Designing a minibinder against an HK97 gp10 family phage protein

A site built from both helices and strands poses a mixed chemical problem: a binder must cover nonpolar side chains, satisfy backbone hydrogen bonds and accommodate nearby charges all at once. The target here was an HK97 gp10 family phage protein from an Alphaproteobacteria bacterium, possibly a single domain of it.

Target sequence: MNDLKLSQTMTRYEAELARMVENLAEQIVIGARSRVMRNLKKPKGNSPLAQSIRAEKDPEGGMRVLTDKSYARYVEFGTVNQPARPFLTPAAAEVRVTFSSVLER

Starting binder, 89 residues: MARRERLEIVINPELRRVVRQLRALKDAIARASDGMTADEADELFQRYGRREIARFAAVILRLMILRYRGDDDDRPLVYSLASARRRRR

Backbone model:
């Protein structure tokens, strides 16, 4: 009897934790794409870099936000000839600031 | 030939551990619940479980890891996503 209700709550907590991580990842994708678009300010149409940013499940559980564009690291960190135009790091940092509402009931 | 360079943030490091901790808490309450109603045992689990979930949420934001990956490059670029203002000395 007690085991059934406890198991139902456990299942809800597992789903809540998974959804929390998924929502965090989705917000990072949105913020990172927005930053890429703002930094470009180019009339060349959509950004292949922004379009490549996506969330995927991590094999270890949880999520990853990634881009597989080989030049993304130069955009994020800069080069000797170009300043950094970070998009991924600050998007994650912004989500940290706004994520507090998930902790409140 | 198949190079897959990726810049990524990994949001994972403690999720499985928190799930195991919650499951252990559930099992401990089940074992100790003689004389409790199902609702009382569940309320106890919810109280302590909510605290563990809140701790996880706070920790995960500080443990997000920026990583660059290549085929032969296993060196992660690790940046703290917590406050940048607290480092000094």
């Amino acid at each position: 009897m007690n085991d059934l209700k406890l198991s139902q709550t456990m299942t809800r907590y597992e789903a809540e934790l998974a959804r929390m991580v998924e929502n965090l990842a989705e917000q990072i994708v949105i913020g990172a794409r927005s930053r890429v678009m703002r930094n470009l300010k180019k009339p060349k149409g959509n950004s292949p870099l922004a379009q490549s940013i996506r969330a995927e499940k991590d094999p270890e559980g949880g999520m990853r936000v990634l881009t597989d564009k080989s030049y993304a690291r130069y955009v994020e960190f800069g080069t000797v000839n170009q300043p950094a135009r970070p998009f991924l790091t600050p998007a994650a940092a912004e989500v940290r600031v706004t994520f507090s509402s998930v902790l409140e009931r | 030939m198949a190079r897959r360079e990726r810049l990524e943030i990994v949001i994972n490091p403690e999720l499985r551990r928190v799930v195991r901790q919650l499951r252990a808490l559930k099992d401990a309450i089940a074992r100790a619940s003689d004389g409790m109603t199902a609702d009382e045992a569940d309320e106890l689990f919810q109280r302590y479980g909510r605290r563990e979930i809140a701790r996880f949420a706070a920790v995960i934001l500080r443990l997000m890891i920026l990583r660059y990956r290549g085929d032969d490059d296993d060196r992660p670029l690790v940046y703290s996503l917590a406050s940048a203002r607290r480092r000094r000395r």

Nothing was measured in a laboratory; all structures and outcomes were computed predictions.

In the starting model, the binder's first strand paired with the target strand running from Met63 to Thr67, while its first two helices lay against the target's helical stretch from Asn2 to Leu24. Each variant was made from the current lead, initially this design, and compared with it. Substitutions always refer to the binder.

1. There was reason to expect that p.Glu8Ala + p.Val10Ile + p.Leu81Phe would make binding neither stronger nor weaker. On the first strand, Ala8 gave up a salt bridge with target Arg64 but still touched target Leu66, and Ile10 lay against Arg64 as valine had. In the third helix, Phe81 reached target Thr89 as well as Ala92. The salt bridge appeared dispensable in this combination, and the starting design remained the lead.

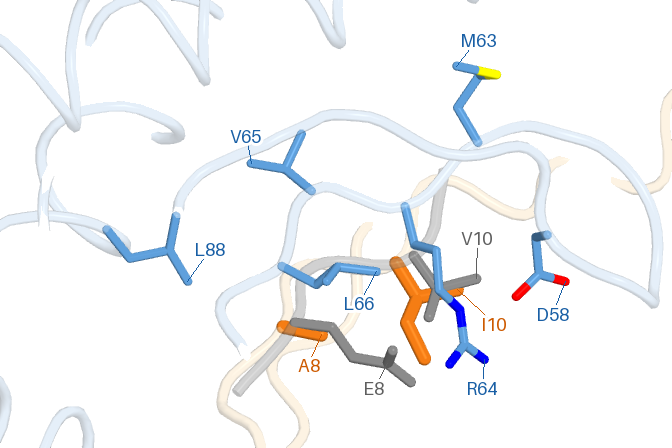
Substitutions p.Glu8Ala + p.Val10Ile near target Arg64 and Leu66, with old side chains gray, new ones orange and target residues blue. Throughout, dashed lines are the polar contacts of just the one model drawn; the description keeps to bonds found in a majority of the models.

2. Were the binder to take on p.Ser33Asn + p.Ala38Leu + p.Arg69Ala, the predicted result would be a large loss of binding. The binder's loop residue Ser33 and second-helix residue Ala38 had both hydrogen-bonded to target Asn2. Neither replacement did so, and the bulkier Leu38 rested on target Lys5. Ala69 removed a positive charge near target Arg64, but any relief was probably outweighed by the lost hold on Asn2.

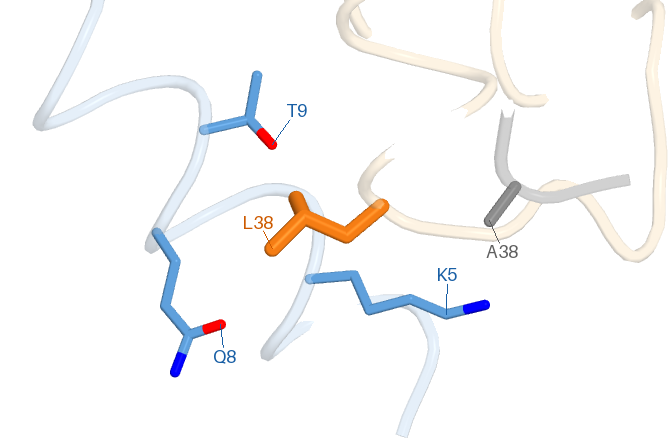
Substitution p.Ala38Leu near target Lys5, Gln8 and Thr9, with the old binder laid onto the new pose.

3. The p.Leu7Val + p.Ile9Leu + p.Leu61Lys variant showed essentially unchanged predicted binding. Both strand positions kept their backbone hydrogen bonds, to target Thr67 and Val65, although their side chains left target Leu88. Val7 now met target Ala72 and Arg73, and Leu9 met target Ile28. In the second helix, Lys61 kept target Arg96 but lost Phe99. The strand seemed to accept other aliphatic residues while its pairing survived.

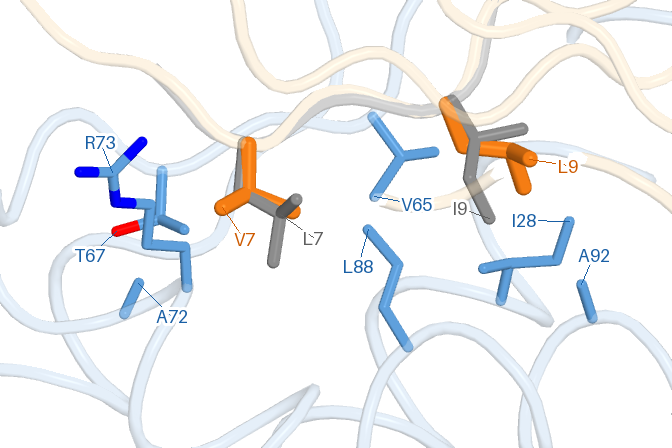
Substitutions p.Leu7Val + p.Ile9Leu among target Ile28, Val65, Thr67, Ala72 and Leu88.

4. There was reason to expect that p.Ser33Leu + p.Asp42Tyr + p.Tyr68Asp would make binding far weaker. The original residues had hydrogen-bonded to target Asn2, Thr9 and Arg73, respectively. The variant could not be placed reliably on the target, so its contacts were unknown. Disturbing several polar attachments together was a plausible cause, but no single substitution could be blamed.

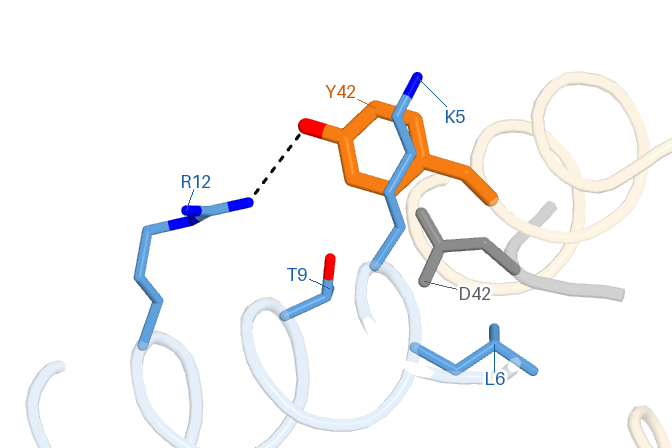
Substitution p.Asp42Tyr beside target Lys5, Leu6, Thr9 and Arg12.

5. Had the binder taken on p.Val10Glu + p.Val19Glu + p.Ser83Asp, the expected result would have been a large loss of binding. Binder Val10 had rested on target Arg64 and first-helix Val19 on target Glu14, while binder Ser83 had no lasting partner. Again no dependable arrangement emerged. A carboxylate at position 19 might have repelled Glu14, although that substitution was never tried alone.

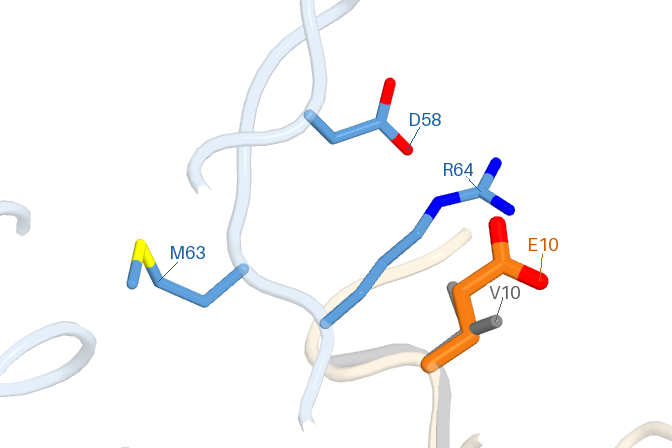
Substitution p.Val10Glu near target Asp58, Met63 and Arg64.

6. The p.Glu8Met + p.Val10Phe + p.Ile53Trp variant showed reduced binding in the model. Met8 lost the salt bridge to target Arg64, and Phe10 added contact with target Asp58. In the second helix, Ile53 had fitted against target Tyr13 and Leu17, whereas tryptophan lay across Glu16, Leu17 and Met20. Binder Phe56 meanwhile lost target Leu17 and Val21, suggesting that the large indole had displaced a useful neighbor.

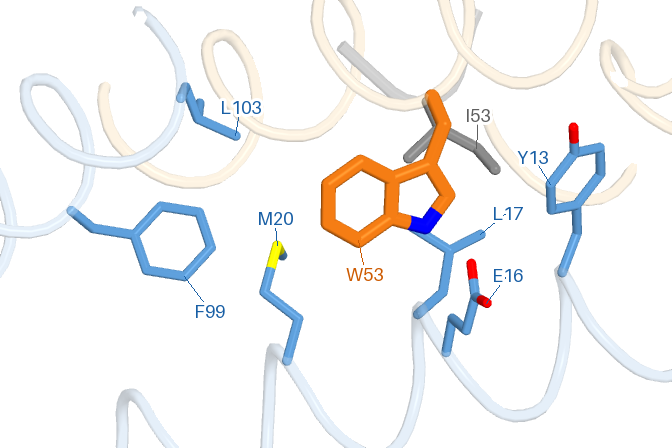
Substitution p.Ile53Trp among target Tyr13, Glu16, Leu17 and Met20.

7. There was reason to expect that p.Arg6Ala + p.Phe45Leu + p.Leu61Ala would leave binding about the same. Ala6, just before the first strand, removed a like charge near target Arg64 and gained a backbone hydrogen bond to target Thr67. In the second helix, Leu45 kept target Leu6 and Thr9 but fell short of Met10 and Tyr13, and Ala61 lost target Phe99. Either this packing mattered little or the change at position 6 compensated.

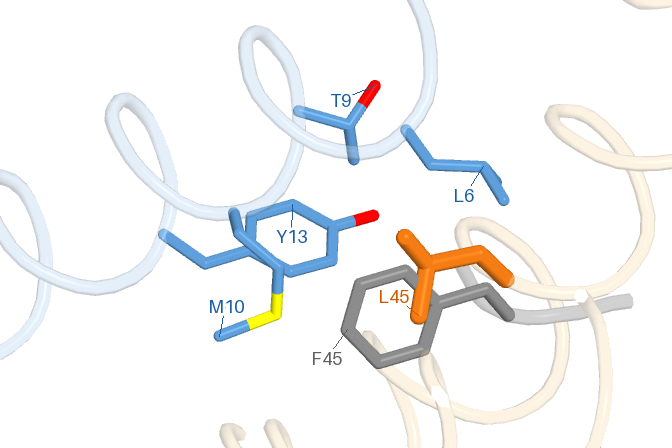
Substitution p.Phe45Leu facing target Leu6, Thr9, Met10 and Tyr13.

8. Were the binder to take on p.Ser33Ala + p.Phe45Leu + p.Phe56His, the computed result would be a severe loss of binding. Leu45 made the same contacts as in the tolerated variant 7, which directed suspicion toward the other substitutions. Ala33 had no hydroxyl to offer target Asn2. In the second helix, the more polar His56 failed to hold target Leu17 and Val21, a nonpolar patch well suited to phenylalanine.

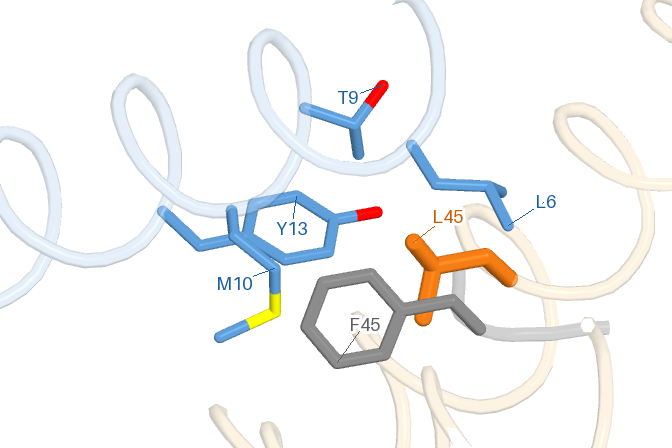
Substitution p.Phe45Leu in this variant, with target Leu6, Thr9, Met10 and Tyr13.

9. The p.Arg16Met + p.Met64Gln + p.Tyr79Arg variant showed about the same predicted binding. In the first helix, Met16 only grazed target Glu60, where arginine had packed. In the binder's loops, Gln64 left target Leu24 and brushed Ala92, while Arg79 gained a marginal contact with target Phe77. None of the original side chains appeared essential.

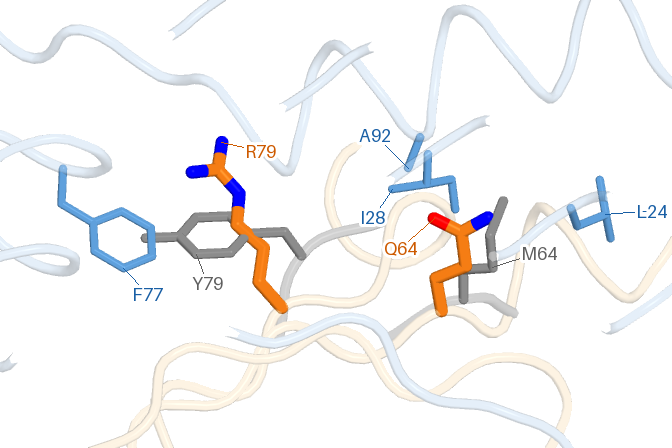
Substitutions p.Met64Gln + p.Tyr79Arg with target Leu24, Ile28, Phe77 and Ala92.

10. There was reason to expect that p.Arg16Asp + p.Asp39Ser + p.Gly49Ser would neither strengthen nor weaken binding. Asp16 lost contact with the similarly charged target Glu60. In the second helix, Ser39 replaced a salt bridge to target Lys5 with a hydrogen bond. Ser49 settled against target Tyr13, while binder Gln46 lost its backbone hydrogen bond to that residue. These polar exchanges seemed tolerable, and the starting design was still the lead.

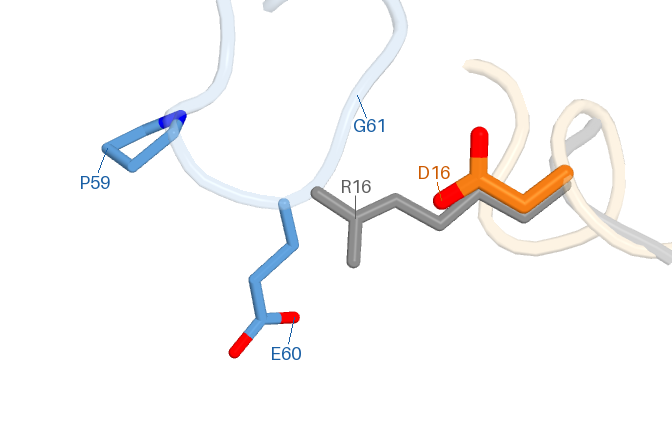
Substitution p.Arg16Asp beside target Pro59, Glu60 and Gly61.

11. Were the binder to take on p.Pro13Leu + p.Leu66Phe + p.Ser83Gln, the predicted result would be an improvement in binding. Pro13, at the start of the first helix, had made no stable contact. Leucine, which has the backbone NH that proline lacks, paired with target Met63 and packed against target Val21, Leu24 and Ala25, the former role of binder Ile11. Ile11 moved on to target Val65, and binder Leu7 lost its bond to target Thr67, as though the strand had slid by two residues. Phe66, on the second strand, gave up target Phe77 and Leu88, and Gln83 found no steady partner. Leu13 was the likeliest contributor, although it was not isolated. All three substitutions entered the new lead.

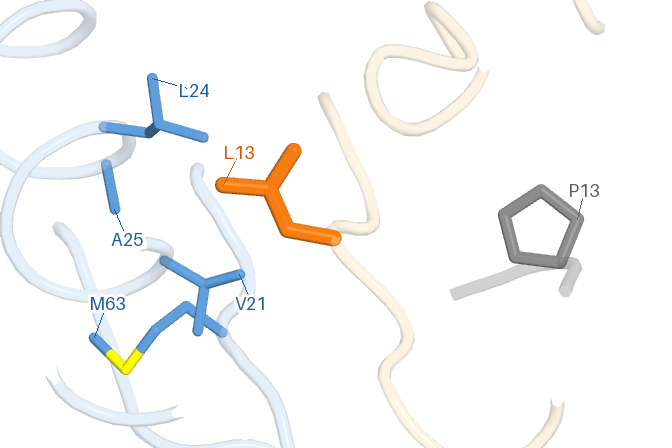
Substitution p.Pro13Leu among target Val21, Leu24, Ala25 and Met63, with the old binder laid onto the new pose.

12. The p.Leu13Lys + p.Asp42Gln + p.Leu81Arg variant showed improved predicted binding over the current lead. Lys13 left the nonpolar site, where a charge would be costly to bury, and the binder shifted again, restoring the pairing of its Leu7 with target Thr67. Gln42 kept aspartate's contacts with target Lys5 and Thr9, while Arg81 lost leucine's faint contacts. These changes did not clearly explain the gain. The variant became the lead, with Phe66 and Gln83 retained.

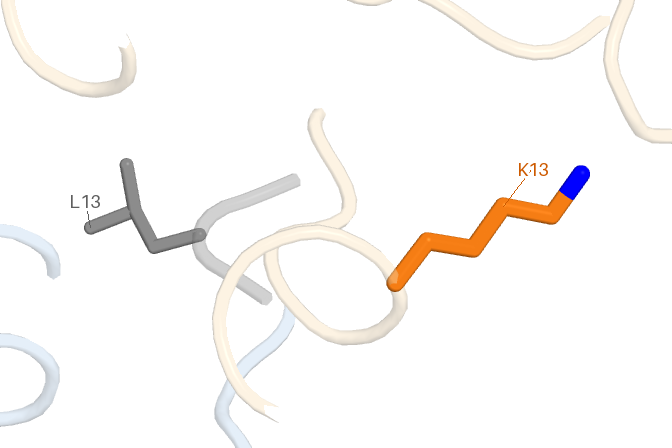
Substitution p.Leu13Lys, with the old binder laid onto the new pose and no target residue near enough to draw.

13. There was reason to expect that p.Leu7Ala + p.Phe56Met + p.Tyr79Phe would make binding far weaker. Ala7 kept the backbone bond to target Thr67 but vacated a pocket that included target Ala72, Phe77, Phe87 and Leu88. Met56 lost the ring's contacts with target Leu17, Met20 and Val21. Phe79 gained packing on target Tyr74 and a backbone bond to target Val80, apparently too little to replace the lost nonpolar burial.

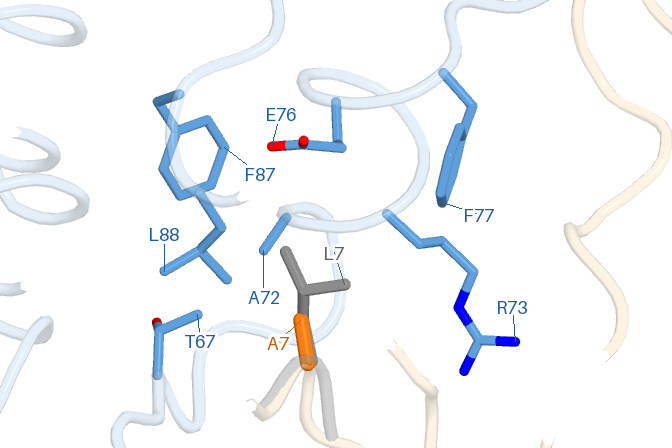
Substitution p.Leu7Ala among target Thr67, Ala72, Phe77, Phe87 and Leu88.

14. Had the binder taken on p.Ala38Phe + p.Phe56Tyr + p.Leu77Ala, the expected result would have been a large loss of binding. Phe38 still touched target Asn2 and Lys5 but lost the backbone hydrogen bond to Asn2, and binder Asp39 lost its salt bridge to Lys5. Tyr56 disengaged from the nonpolar patch, perhaps because its hydroxyl was hard to accommodate there. Binder loop position 77 had no steady contact before or after.

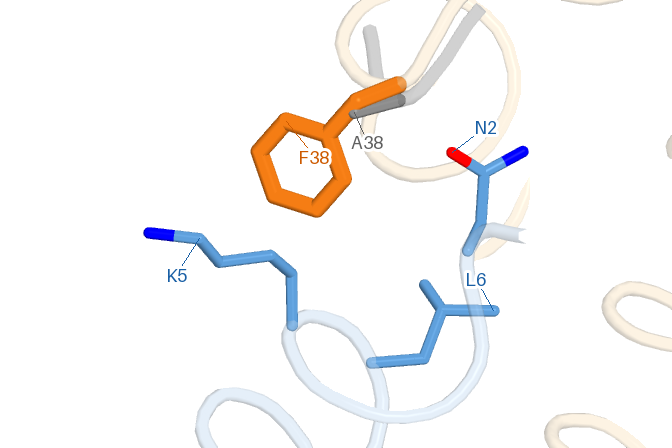
Substitution p.Ala38Phe near target Asn2, Lys5 and Leu6, with the old binder laid onto the new pose.

15. The p.Val18Ala + p.Ala41Ile + p.Leu77Lys variant showed reduced binding in the model. In the first helix, Ala18 scarcely reached target Leu17, on which valine had packed. In the second, Ile41 met target Leu6 instead of Asn2, while Lys77 stayed unengaged. The binder shifted, its Ser33 losing target Asn2 and its Ile29 losing target Leu6, possibly through crowding at position 41.

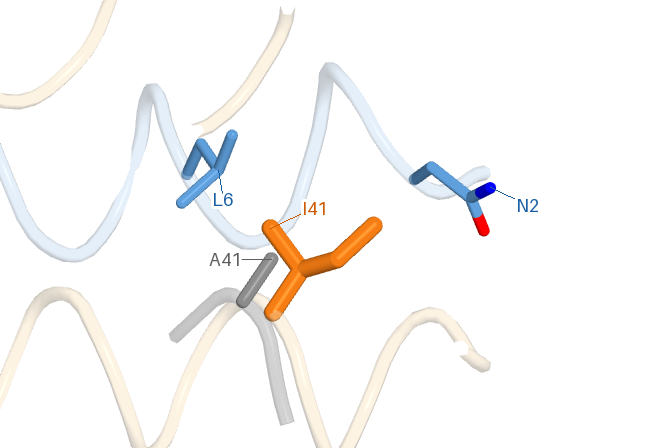
Substitution p.Ala41Ile beside target Asn2 and Leu6.

16. There was reason to expect that p.Ala41Val + p.Arg62Asp + p.Leu77Ser would make binding weaker. Val41 kept target Asn2 and added Leu6, while binder positions 62 and 77 had no steady target contact in either form. Farther away, binder Leu7 lost target Arg73 and binder Ile60 lost target Leu24. The contacts left the cause uncertain, although valine, like isoleucine, suits a helix less well than alanine.

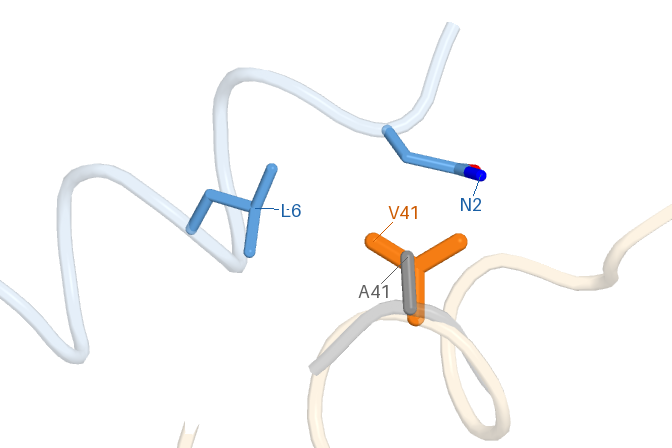
Substitution p.Ala41Val beside target Asn2 and Leu6.

The best design overall was variant 12, which differed from the start by p.Pro13Lys + p.Asp42Gln + p.Leu66Phe + p.Leu81Arg + p.Ser83Gln. Its interface was modelled with confidence, and its predicted binding was far better than that of the starting design.

Final sequence: MARRERLEIVINKELRRVVRQLRALKDAIARASDGMTADEAQELFQRYGRREIARFAAVILRLMIFRYRGDDDDRPLVYSRAQARRRRR

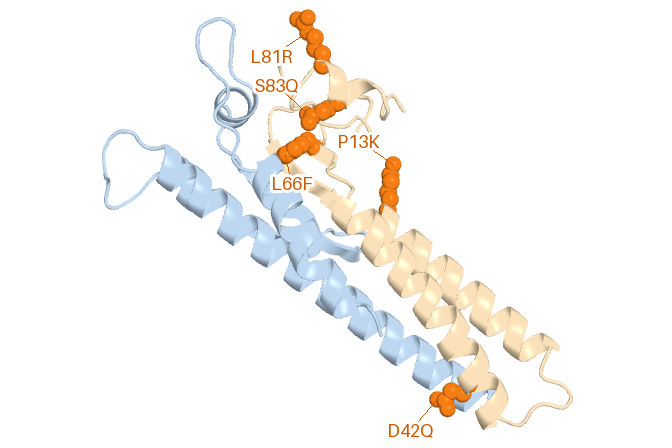
The whole final complex, with the target pale blue, the binder pale orange and side chains that differ from the start as orange spheres.

The predictions favored a binder strand paired with target Met63, Val65 and Thr67, carrying aliphatic side chains at binder positions 7, 9 and 11. At position 7, valine was tolerated, whereas alanine appeared in a much poorer variant. Along the target helix, they favored binder Phe56 on target Leu17, Met20 and Val21, beside a moderately sized Ile53. Histidine, methionine and tyrosine at position 56 each lost that patch and accompanied a large predicted loss. Around target Asn2, they favored the hydroxyl of binder Ser33 and small alanines at binder positions 38 and 41.

The changes to avoid were added bulk near target Asn2, replacement or crowding of binder Phe56 and, more tentatively, an acid facing target Glu14. Binder positions 16 and 61 were more permissive, and the five retained substitutions were supported only in combination. Because substitutions always came in groups, each of these preferences remained an inference from the predictions.